Engineer: The target is a bacterial thioredoxin-like fold domain-containing protein, possibly just one domain of it: MSKVKVEFINTCSCCEEYGRIIRSVASGHGDKVEVKIYIAGKDFDYLKKYGPVTRGTMIINGEKRLDTLSREIIEKAVTDALARSGD

The starting binder is a nanobody: QVQLQESGGGLVQAGGSLRLSCAASGRTSNIIMMGWFRQAPGKEREFVAAILWSTGRTNYADSVKGRFTISRDNAKNTVYLQMNSLKPEDTAVYYCAAQARVSYYGEAVYWGQGTQVTVSS

A model of the two together, with the target as the first chain:
Amino acid sequence: MSKVKVEFINTCSCCEEYGRIIRSVASGHGDKVEVKIYIAGKDFDYLKKYGPVTRGTMIINGEKRLDTLSREIIEKAVTDALARSGD
Amino acid sequence: QVQLQESGGGLVQAGGSLRLSCAASGRTSNIIMMGWFRQAPGKEREFVAAILWSTGRTNYADSVKGRFTISRDNAKNTVYLQMNSLKPEDTAVYYCAAQARVSYYGEAVYWGQGTQVTVSS
């Protein structure tokens, strides 16, 4: 019933690929995963919740933070969060 | 590298006003955002206000909205925090922060040393 919320803070052009990967992985789960992407230097609403960041940072359900990313890491984080939300 | 120097703190009566300044020096051309955070004794550092360097758009913590105003002087690489209608709960060390694009790999966050603001009742 509840959606997994995935937020990504994009800090540089080198991490834009992770934003695309996150959206791709999320689309594989339909409406179970919700994605919001912030662009540092354009958006600052994340500062209230997360403070400033120095790297591309993925945040799951407002709690779990990941700043070392790969497709495999992103897929596992989303799948793990979906498993917990089914509880 | 970016160095940040805060000034303007002090002791003020409740209902009073203060204006904080933060001057950035060093490699300032890559600054994308500057802002203010504060930390009261025994509490975590909390967001106060920020301003985007490219657009001048601002954002404020709910607890200060309507009382505090952030502004900037791009020529001096300086941000200001005008604090009006001060309350004792505004007592804290106020830290200037700058976020700058420093490399292909990401951004850096720089912090000032802080300036004490004390609001007496």
């Amino acid at each position: 019933m509840s959606k997994v919320k995935v937020e990504f803070i994009n800090t540089c052009s080198c991490c834009e690929e992770y934003g695309r990967i996150i959206r791709s992985v999320a689309s594989g789960h339909g409406d179970k995963v919700e994605v919001k992407i912030y662009i540092a230097g354009k958006d600052f609403d994340y500062l209230k919740k997360y403070g400033p960041v120095t790297r591309g940072t993925m945040i799951i359900n407002g709690e779990k933070r990941l700043d070392t990313l790969s497709r495999e890491i992103i897929e596992k984080a989303v799948t793990d969060a979906l498993a917990r939300s089914g509880d | 590298q970016v160095q940040l120097q805060e000034s303007g703190g002090g002791l003020v009566q409740a209902g009073g006003s203060l204006r904080l300044s933060c001057a950035a020096s060093g490699r300032t051309s890559n600054i994308i955002m500057m802002g203010w955070f504060r930390q009261a004794p025994g509490k975590e550092r909390e967001f106060v206000a920020a301003i985007l360097w490219s657009t001048g758009r601002t954002n404020y913590a709910d607890s200060v909205k309507g009382r505090f105003t952030i502004s900037r002087d791009n020529a001096k690489n300086t941000v200001y925090l005008q604090m009006n209608s001060l309350k004792p709960e505004d007592t804290a060390v106020y830290y200037c922060a700058a976020q700058a694009r420093v490399s292909y790999y990401g951004e850096a966050v720089y912090w000032g040393q802080g300036t004490q603001v004390t609001v007496s009742s």

What does the site look like?

Analyst: On the target, binder CDR3 meets loop residues Thr11, Cys14 and Pro52 to Thr54. CDR1 and CDR2 cover Ala40 to Lys42, Phe44 and Leu47, while the framework reaches Leu47, Lys48 and Pro52. Numbering is sequential along each chain, with no antibody scheme. All structures and outcomes here are computed, not measured.

Engineer: The first round changes the binder with p.Thr58Val and p.Tyr104Glu. What happens?

Analyst: Predicted binding is essentially unchanged, so the starting design remains the incumbent, our best so far. Position 58 only grazes target Phe44 either way. Glu104 loses the tyrosine's packing against target Cys14, which suggests that contact contributes little.

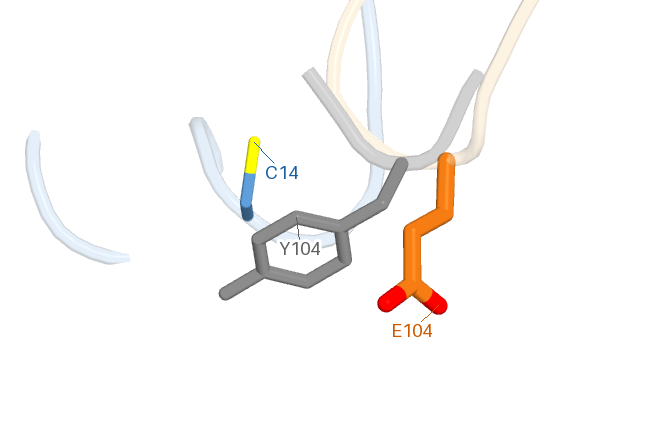
The change p.Tyr104Glu beside target Cys14, with the old side chain gray, the new one orange and target residues blue. Dashes in these pictures mark polar contacts in a single prediction; the description keeps to bonds found in a majority of the models.

Engineer: What about p.Gln99Leu with p.Val109His?

Analyst: The pair comes out behind in the prediction. In the incumbent, Gln99 hydrogen-bonds to the target's Val53 backbone, and Val109 rests against target Pro52 and Thr54. The variant cannot be placed reliably, and either change could be responsible.

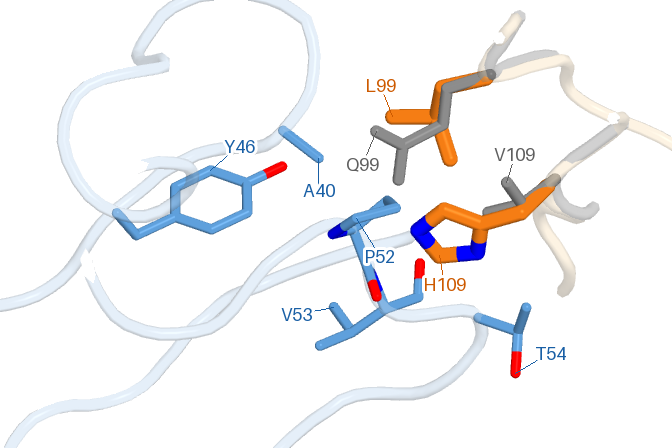
The changes p.Val109His and p.Gln99Leu, overlaid on the earlier design's pose, near target Pro52, Val53 and Thr54.

Engineer: And p.Tyr104Thr with p.Gly106Ala?

Analyst: Predicted affinity stays about level. Thr104 only brushes target Cys12 and Cys14, and Ala106, like the glycine, makes little contact. The aromatic ring again looks dispensable.

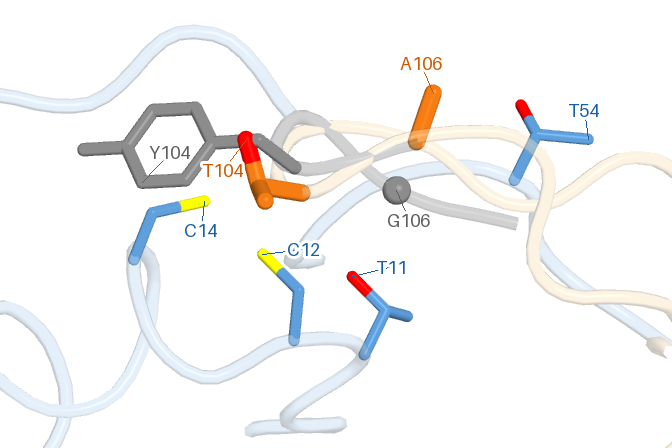
The changes p.Tyr104Thr and p.Gly106Ala near target Cys12, Cys14 and Thr54.

Engineer: How do p.Gln99Ile and p.Gly106His fare?

Analyst: They roughly tie with the incumbent in the prediction. Ile99 trades the hydrogen bond to target Val53 for packing against Pro52, perhaps an even exchange. His106 skims target Thr54 and Arg55, while binder Val109 loses its contact with Thr54.

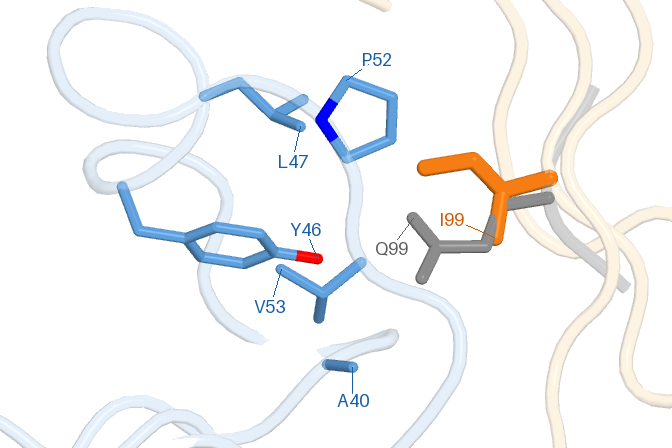
The change p.Gln99Ile near target Tyr46, Pro52 and Val53.

Engineer: What does p.Arg57Ser do in CDR2?

Analyst: It leaves predicted binding much the same. Serine still lies against target Phe44, so neither arginine's length nor its charge seems necessary here.

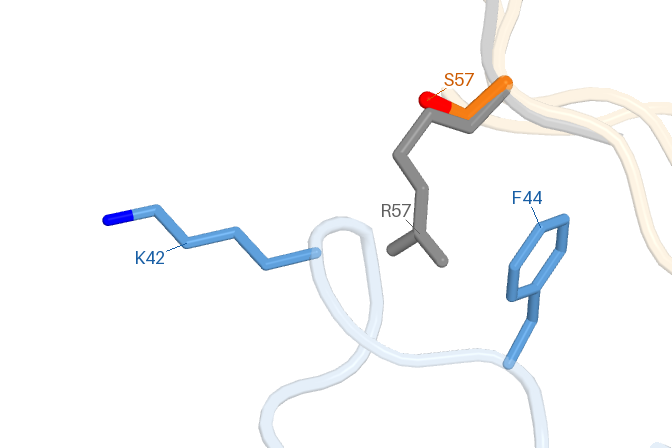
The change p.Arg57Ser beside target Lys42 and Phe44.

Engineer: Take p.Ile32Leu with p.Asn59Ser.

Analyst: Predicted affinity hardly moves. Leu32 keeps target Gly41 but lets go of Ala40. Ser59 stays against target Phe44 without asparagine's hydrogen bonds to Asp45 and Lys48. Those bonds may be worth little, as is common where water competes for polar groups.

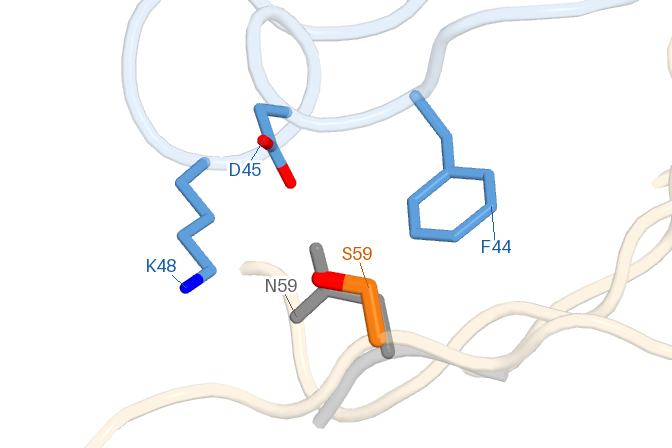
The change p.Asn59Ser near target Phe44, Asp45 and Lys48.

Engineer: What about p.Val109Met alone?

Analyst: That variant is predicted to bind more weakly. Valine fits against target Pro52 and Thr54, whereas methionine leaves the binding geometry uncertain. Both are hydrophobic, so the longer side chain may simply lack room.

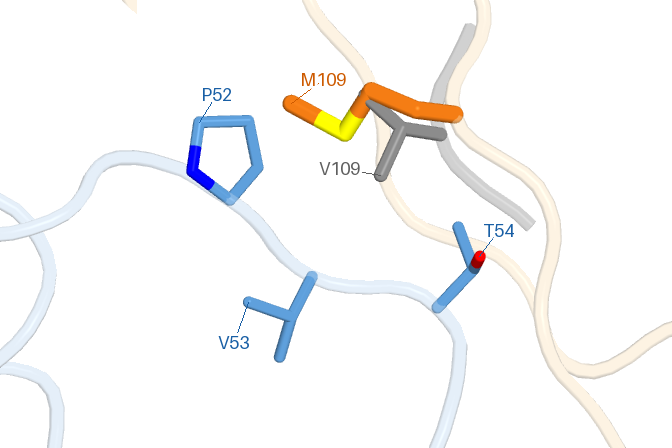
The change p.Val109Met beside target Pro52, Val53 and Thr54.

Engineer: And p.Tyr105Leu with p.Val109Glu?

Analyst: Predicted binding is reduced, and there is no dependable structure to inspect. Tyr105 has only glancing contact with target Cys12 and Cys14. A longer, charged residue against target Pro52 is the likelier problem, though the pair doesn't isolate it.

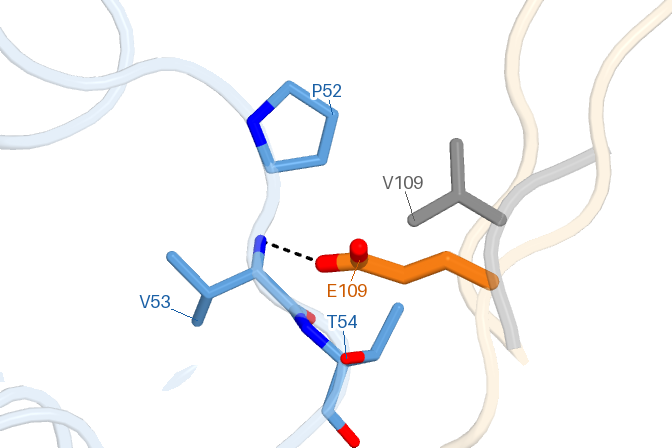
The change p.Val109Glu beside target Pro52, Val53 and Thr54.

Engineer: What comes of p.Glu107Leu?

Analyst: Predicted affinity increases, and this becomes the incumbent. Leucine keeps glutamate's contact with target Thr11 and the backbone-to-backbone hydrogen bond with Thr54, and adds packing against Thr54. Binder Gln99 also settles against target Pro52. A nonpolar side chain probably suits the threonine methyl groups better than a carboxylate does.

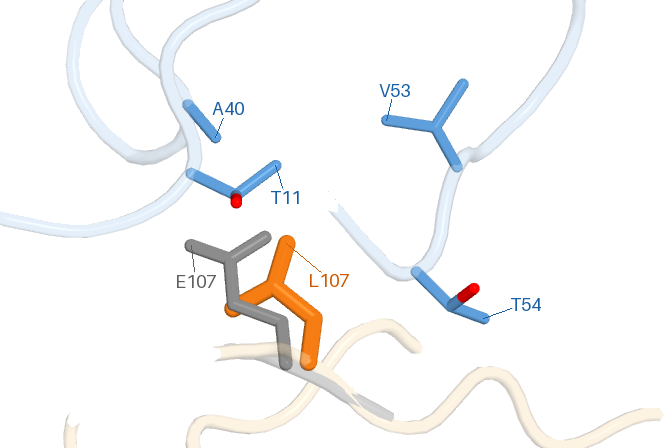
The change p.Glu107Leu among target Thr11, Ala40, Val53 and Thr54.

Engineer: From there, p.Arg57His with p.Leu107Ser?

Analyst: Predicted affinity is lower. His57 loses the hydrogen bond arginine now makes to the target's Lys42 backbone, and most contact with Phe44. Ser107 keeps its backbone bond but no longer packs against either target threonine. Since position 57 tolerates serine, losing leucine is the more plausible cause.

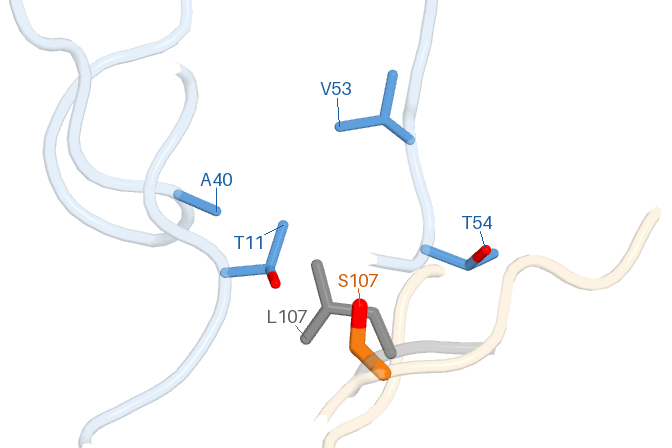
The change p.Leu107Ser among target Thr11, Ala40, Val53 and Thr54.

Engineer: How about p.Tyr105Arg with p.Gly106Val?

Analyst: This pair comes out ahead in the prediction and is carried forward. Where Tyr105 lies against target Cys14, Arg105 meets Cys12 and makes a backbone hydrogen bond to Thr11. Val106 only skims target Thr54. Binder Arg101 gains contact with target Ser13, and binder Tyr104 gains contact with Cys12 and a backbone bond with Ser13. CDR3 seems better seated along this loop, though neither change can be credited alone.

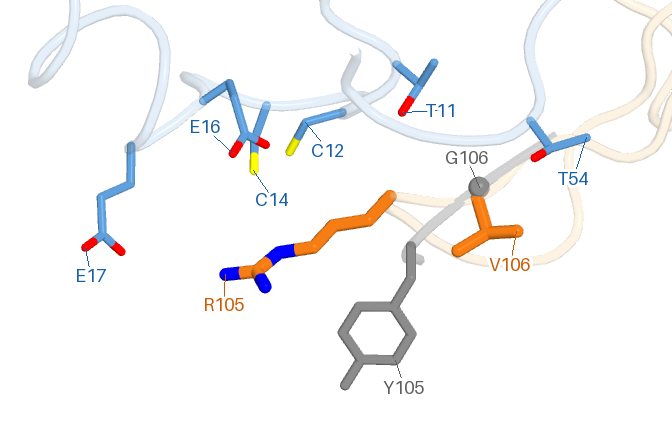
The changes p.Tyr105Arg and p.Gly106Val near target Thr11, Cys12, Cys14, Glu17 and Thr54.

Engineer: What follows from p.Ile51Ala with p.Leu107Ile?

Analyst: Predicted affinity decreases. Position 51 stays marginal to target Phe44, and Ile107 keeps leucine's contacts, so the direct contacts don't explain it. However, binder Arg101 and Tyr104 lose their recent gains at target Cys12 and Ser13. Either isoleucine's branching near the backbone or weaker internal packing from Ala51 might shift the loop.

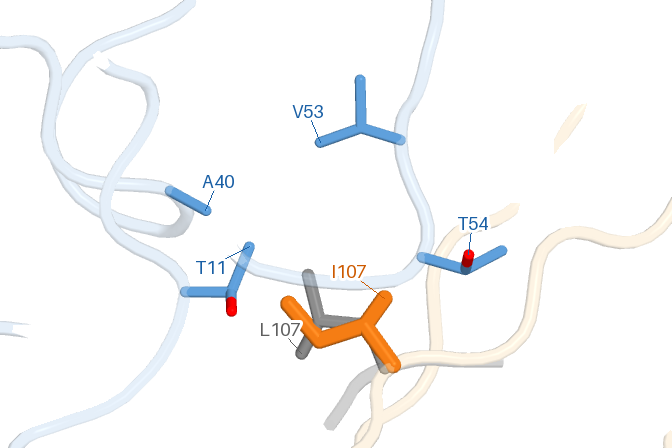
The change p.Leu107Ile among target Thr11, Ala40, Val53 and Thr54.

Engineer: And p.Arg105Phe with p.Val109Phe?

Analyst: The variant is predicted to bind far more weakly. Phe105 touches target Cys14 but gives up Thr11 and Cys12. Phe109 keeps target Pro52 and loses Thr54, while binder Gln99 loses contacts with target Tyr46 and Pro52. Bulk at 109 may crowd the interface, but either change could contribute.

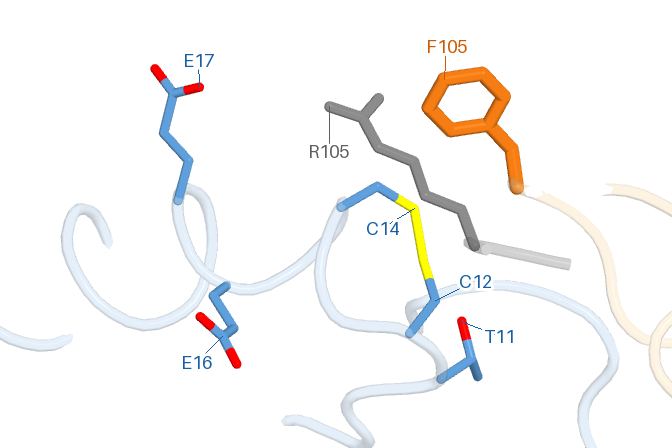
The change p.Arg105Phe near target Thr11, Cys12, Cys14 and Glu17.

Engineer: What does p.Leu107Ala do?

Analyst: Predicted binding is sharply reduced, and the model cannot settle on an arrangement. A lone methyl group presumably cannot fill the space leucine occupies against target Thr11 and Thr54.

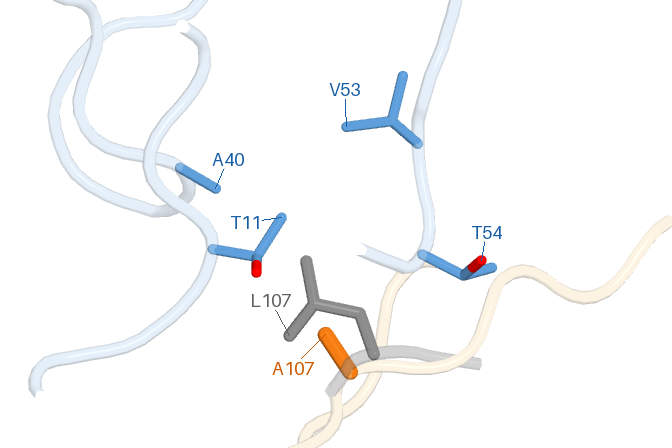
The change p.Leu107Ala among target Thr11, Ala40, Val53 and Thr54.

Engineer: In CDR1, p.Ile32Tyr?

Analyst: It comes out far behind in the prediction. Isoleucine by now only grazes target Ala40 and Gly41, and tyrosine packs against Gly41. Yet CDR3 loses contacts with target Cys12, Ser13 and Tyr46. Since leucine is tolerated here, the larger ring may be pushing the binder out of position.

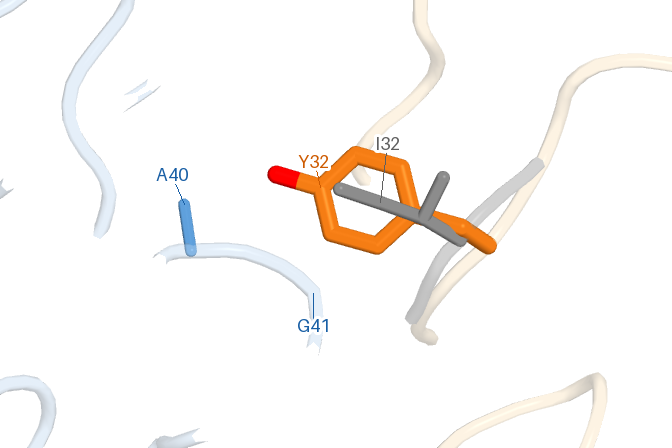
The change p.Ile32Tyr beside target Ala40 and Gly41.

Engineer: Consider p.Thr58Leu with p.Leu107Tyr.

Analyst: Predicted affinity is much lower, with no trustworthy placement of the binder. Thr58 hardly reaches target Phe44, whereas Leu107 fits against target Thr11 and Thr54. Tyrosine may be too large for that space, although Leu58 cannot be ruled out.

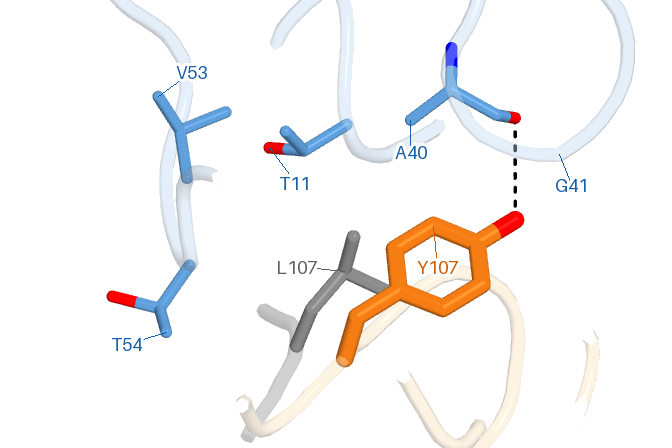
The change p.Leu107Tyr among target Thr11, Ala40, Gly41 and Thr54.

Engineer: What about p.Tyr104Ser?

Analyst: Predicted binding holds about steady, and the incumbent stays. Serine gives up the ring's packing against target Cys12 and Cys14 but retains the backbone hydrogen bonds to Ser13. As with glutamate and threonine, side-chain identity here seems to matter little.

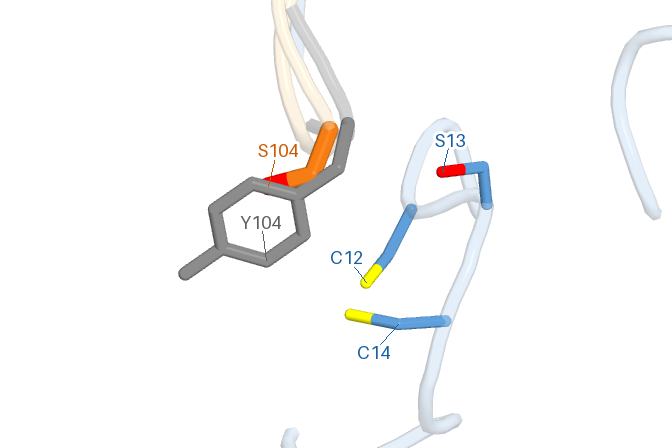
The change p.Tyr104Ser beside target Cys12, Ser13 and Cys14.

Engineer: And p.Leu52Gly with p.Asn59Gly?

Analyst: The variant is predicted to bind more tightly and takes over as incumbent. Position 52 gives up its packing against target Gly41, Lys42 and Phe44, and position 59 gives up Phe44 and a hydrogen bond to Asp45. Meanwhile, binder Met33 moves from target Leu47 to Gly41 and Phe44, and binder Thr55 gains Lys42. Removing side chains may let these neighbors settle closer, but the two glycines' shares are unknown.

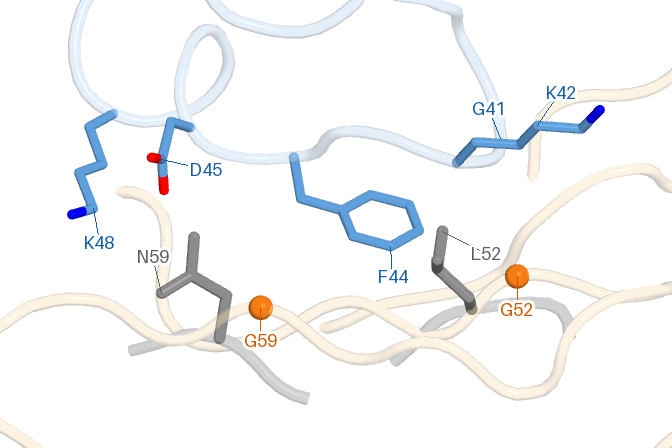
The changes p.Leu52Gly and p.Asn59Gly near target Gly41, Lys42, Phe44, Asp45 and Lys48.

Engineer: How does p.Val109Ser fare?

Analyst: Predicted affinity is about the same, so valine stays. Serine only brushes target Pro52, where valine packs. Every design with a larger residue here falls behind in the prediction, which suggests size matters more than hydrophobic contact.

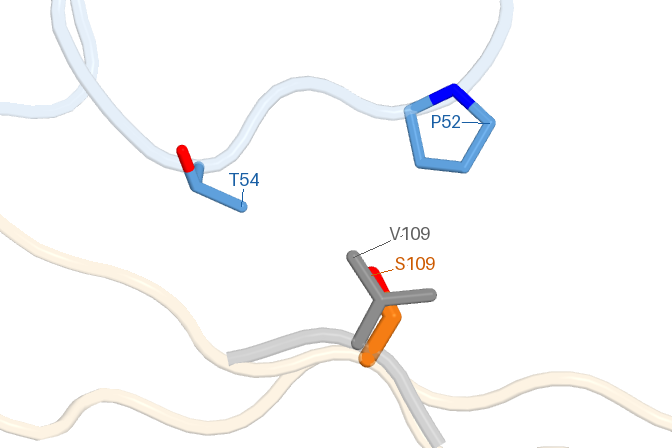
The change p.Val109Ser beside target Pro52 and Thr54.

Engineer: Which design is best overall?

Analyst: The one carrying p.Leu52Gly, p.Asn59Gly, p.Tyr105Arg, p.Gly106Val and p.Glu107Leu. It comes out far ahead of the start in the prediction, with a confidently modelled interface. Its sequence is: QVQLQESGGGLVQAGGSLRLSCAASGRTSNIIMMGWFRQAPGKEREFVAAIGWSTGRTGYADSVKGRFTISRDNAKNTVYLQMNSLKPEDTAVYYCAAQARVSYRVLAVYWGQGTQVTVSS

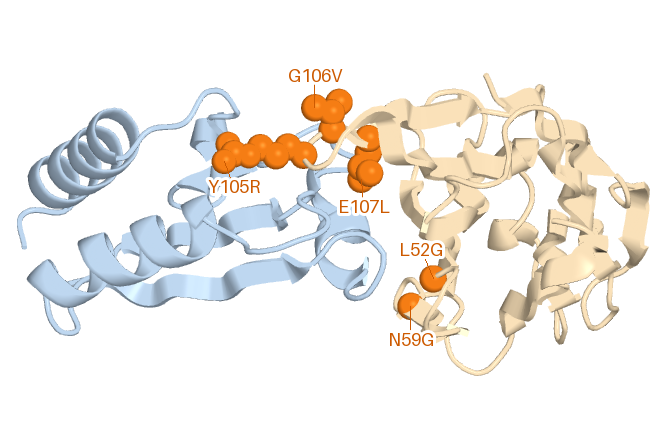
The whole final complex, with the target pale blue, the binder pale orange and side chains that differ from the start as orange spheres.

Engineer: So what does this target want from a binder?

Analyst: The predictions favor a CDR3 that hydrogen-bonds along the target's loop backbones at Thr11, Ser13, Val53 and Thr54. Binder position 107 is best served by leucine, a medium-sized nonpolar residue beside target Thr11. Arg105, introduced with Val106, ends up forming a salt bridge with target Glu17 and a hydrogen bond with Tyr18. Position 104 accepts varied side chains.

Binder Phe37, Gln99, Val109 and Trp111 surround target Pro52, and binder Phe47 covers target Leu47 and Lys48. Paired glycines at binder 52 and 59 are favored, with Met33 and Ala50 lying against target Phe44. Binder Arg57 and Asp62 form salt bridges with target Asp43 and Lys48 respectively, though neither bridge is shown to be essential.

The predictions argue against anything larger than valine at binder 109, tyrosine at 32, and shrinking 107 to alanine. Serine, isoleucine and tyrosine at 107 also look unfavorable, though each appears only alongside another change.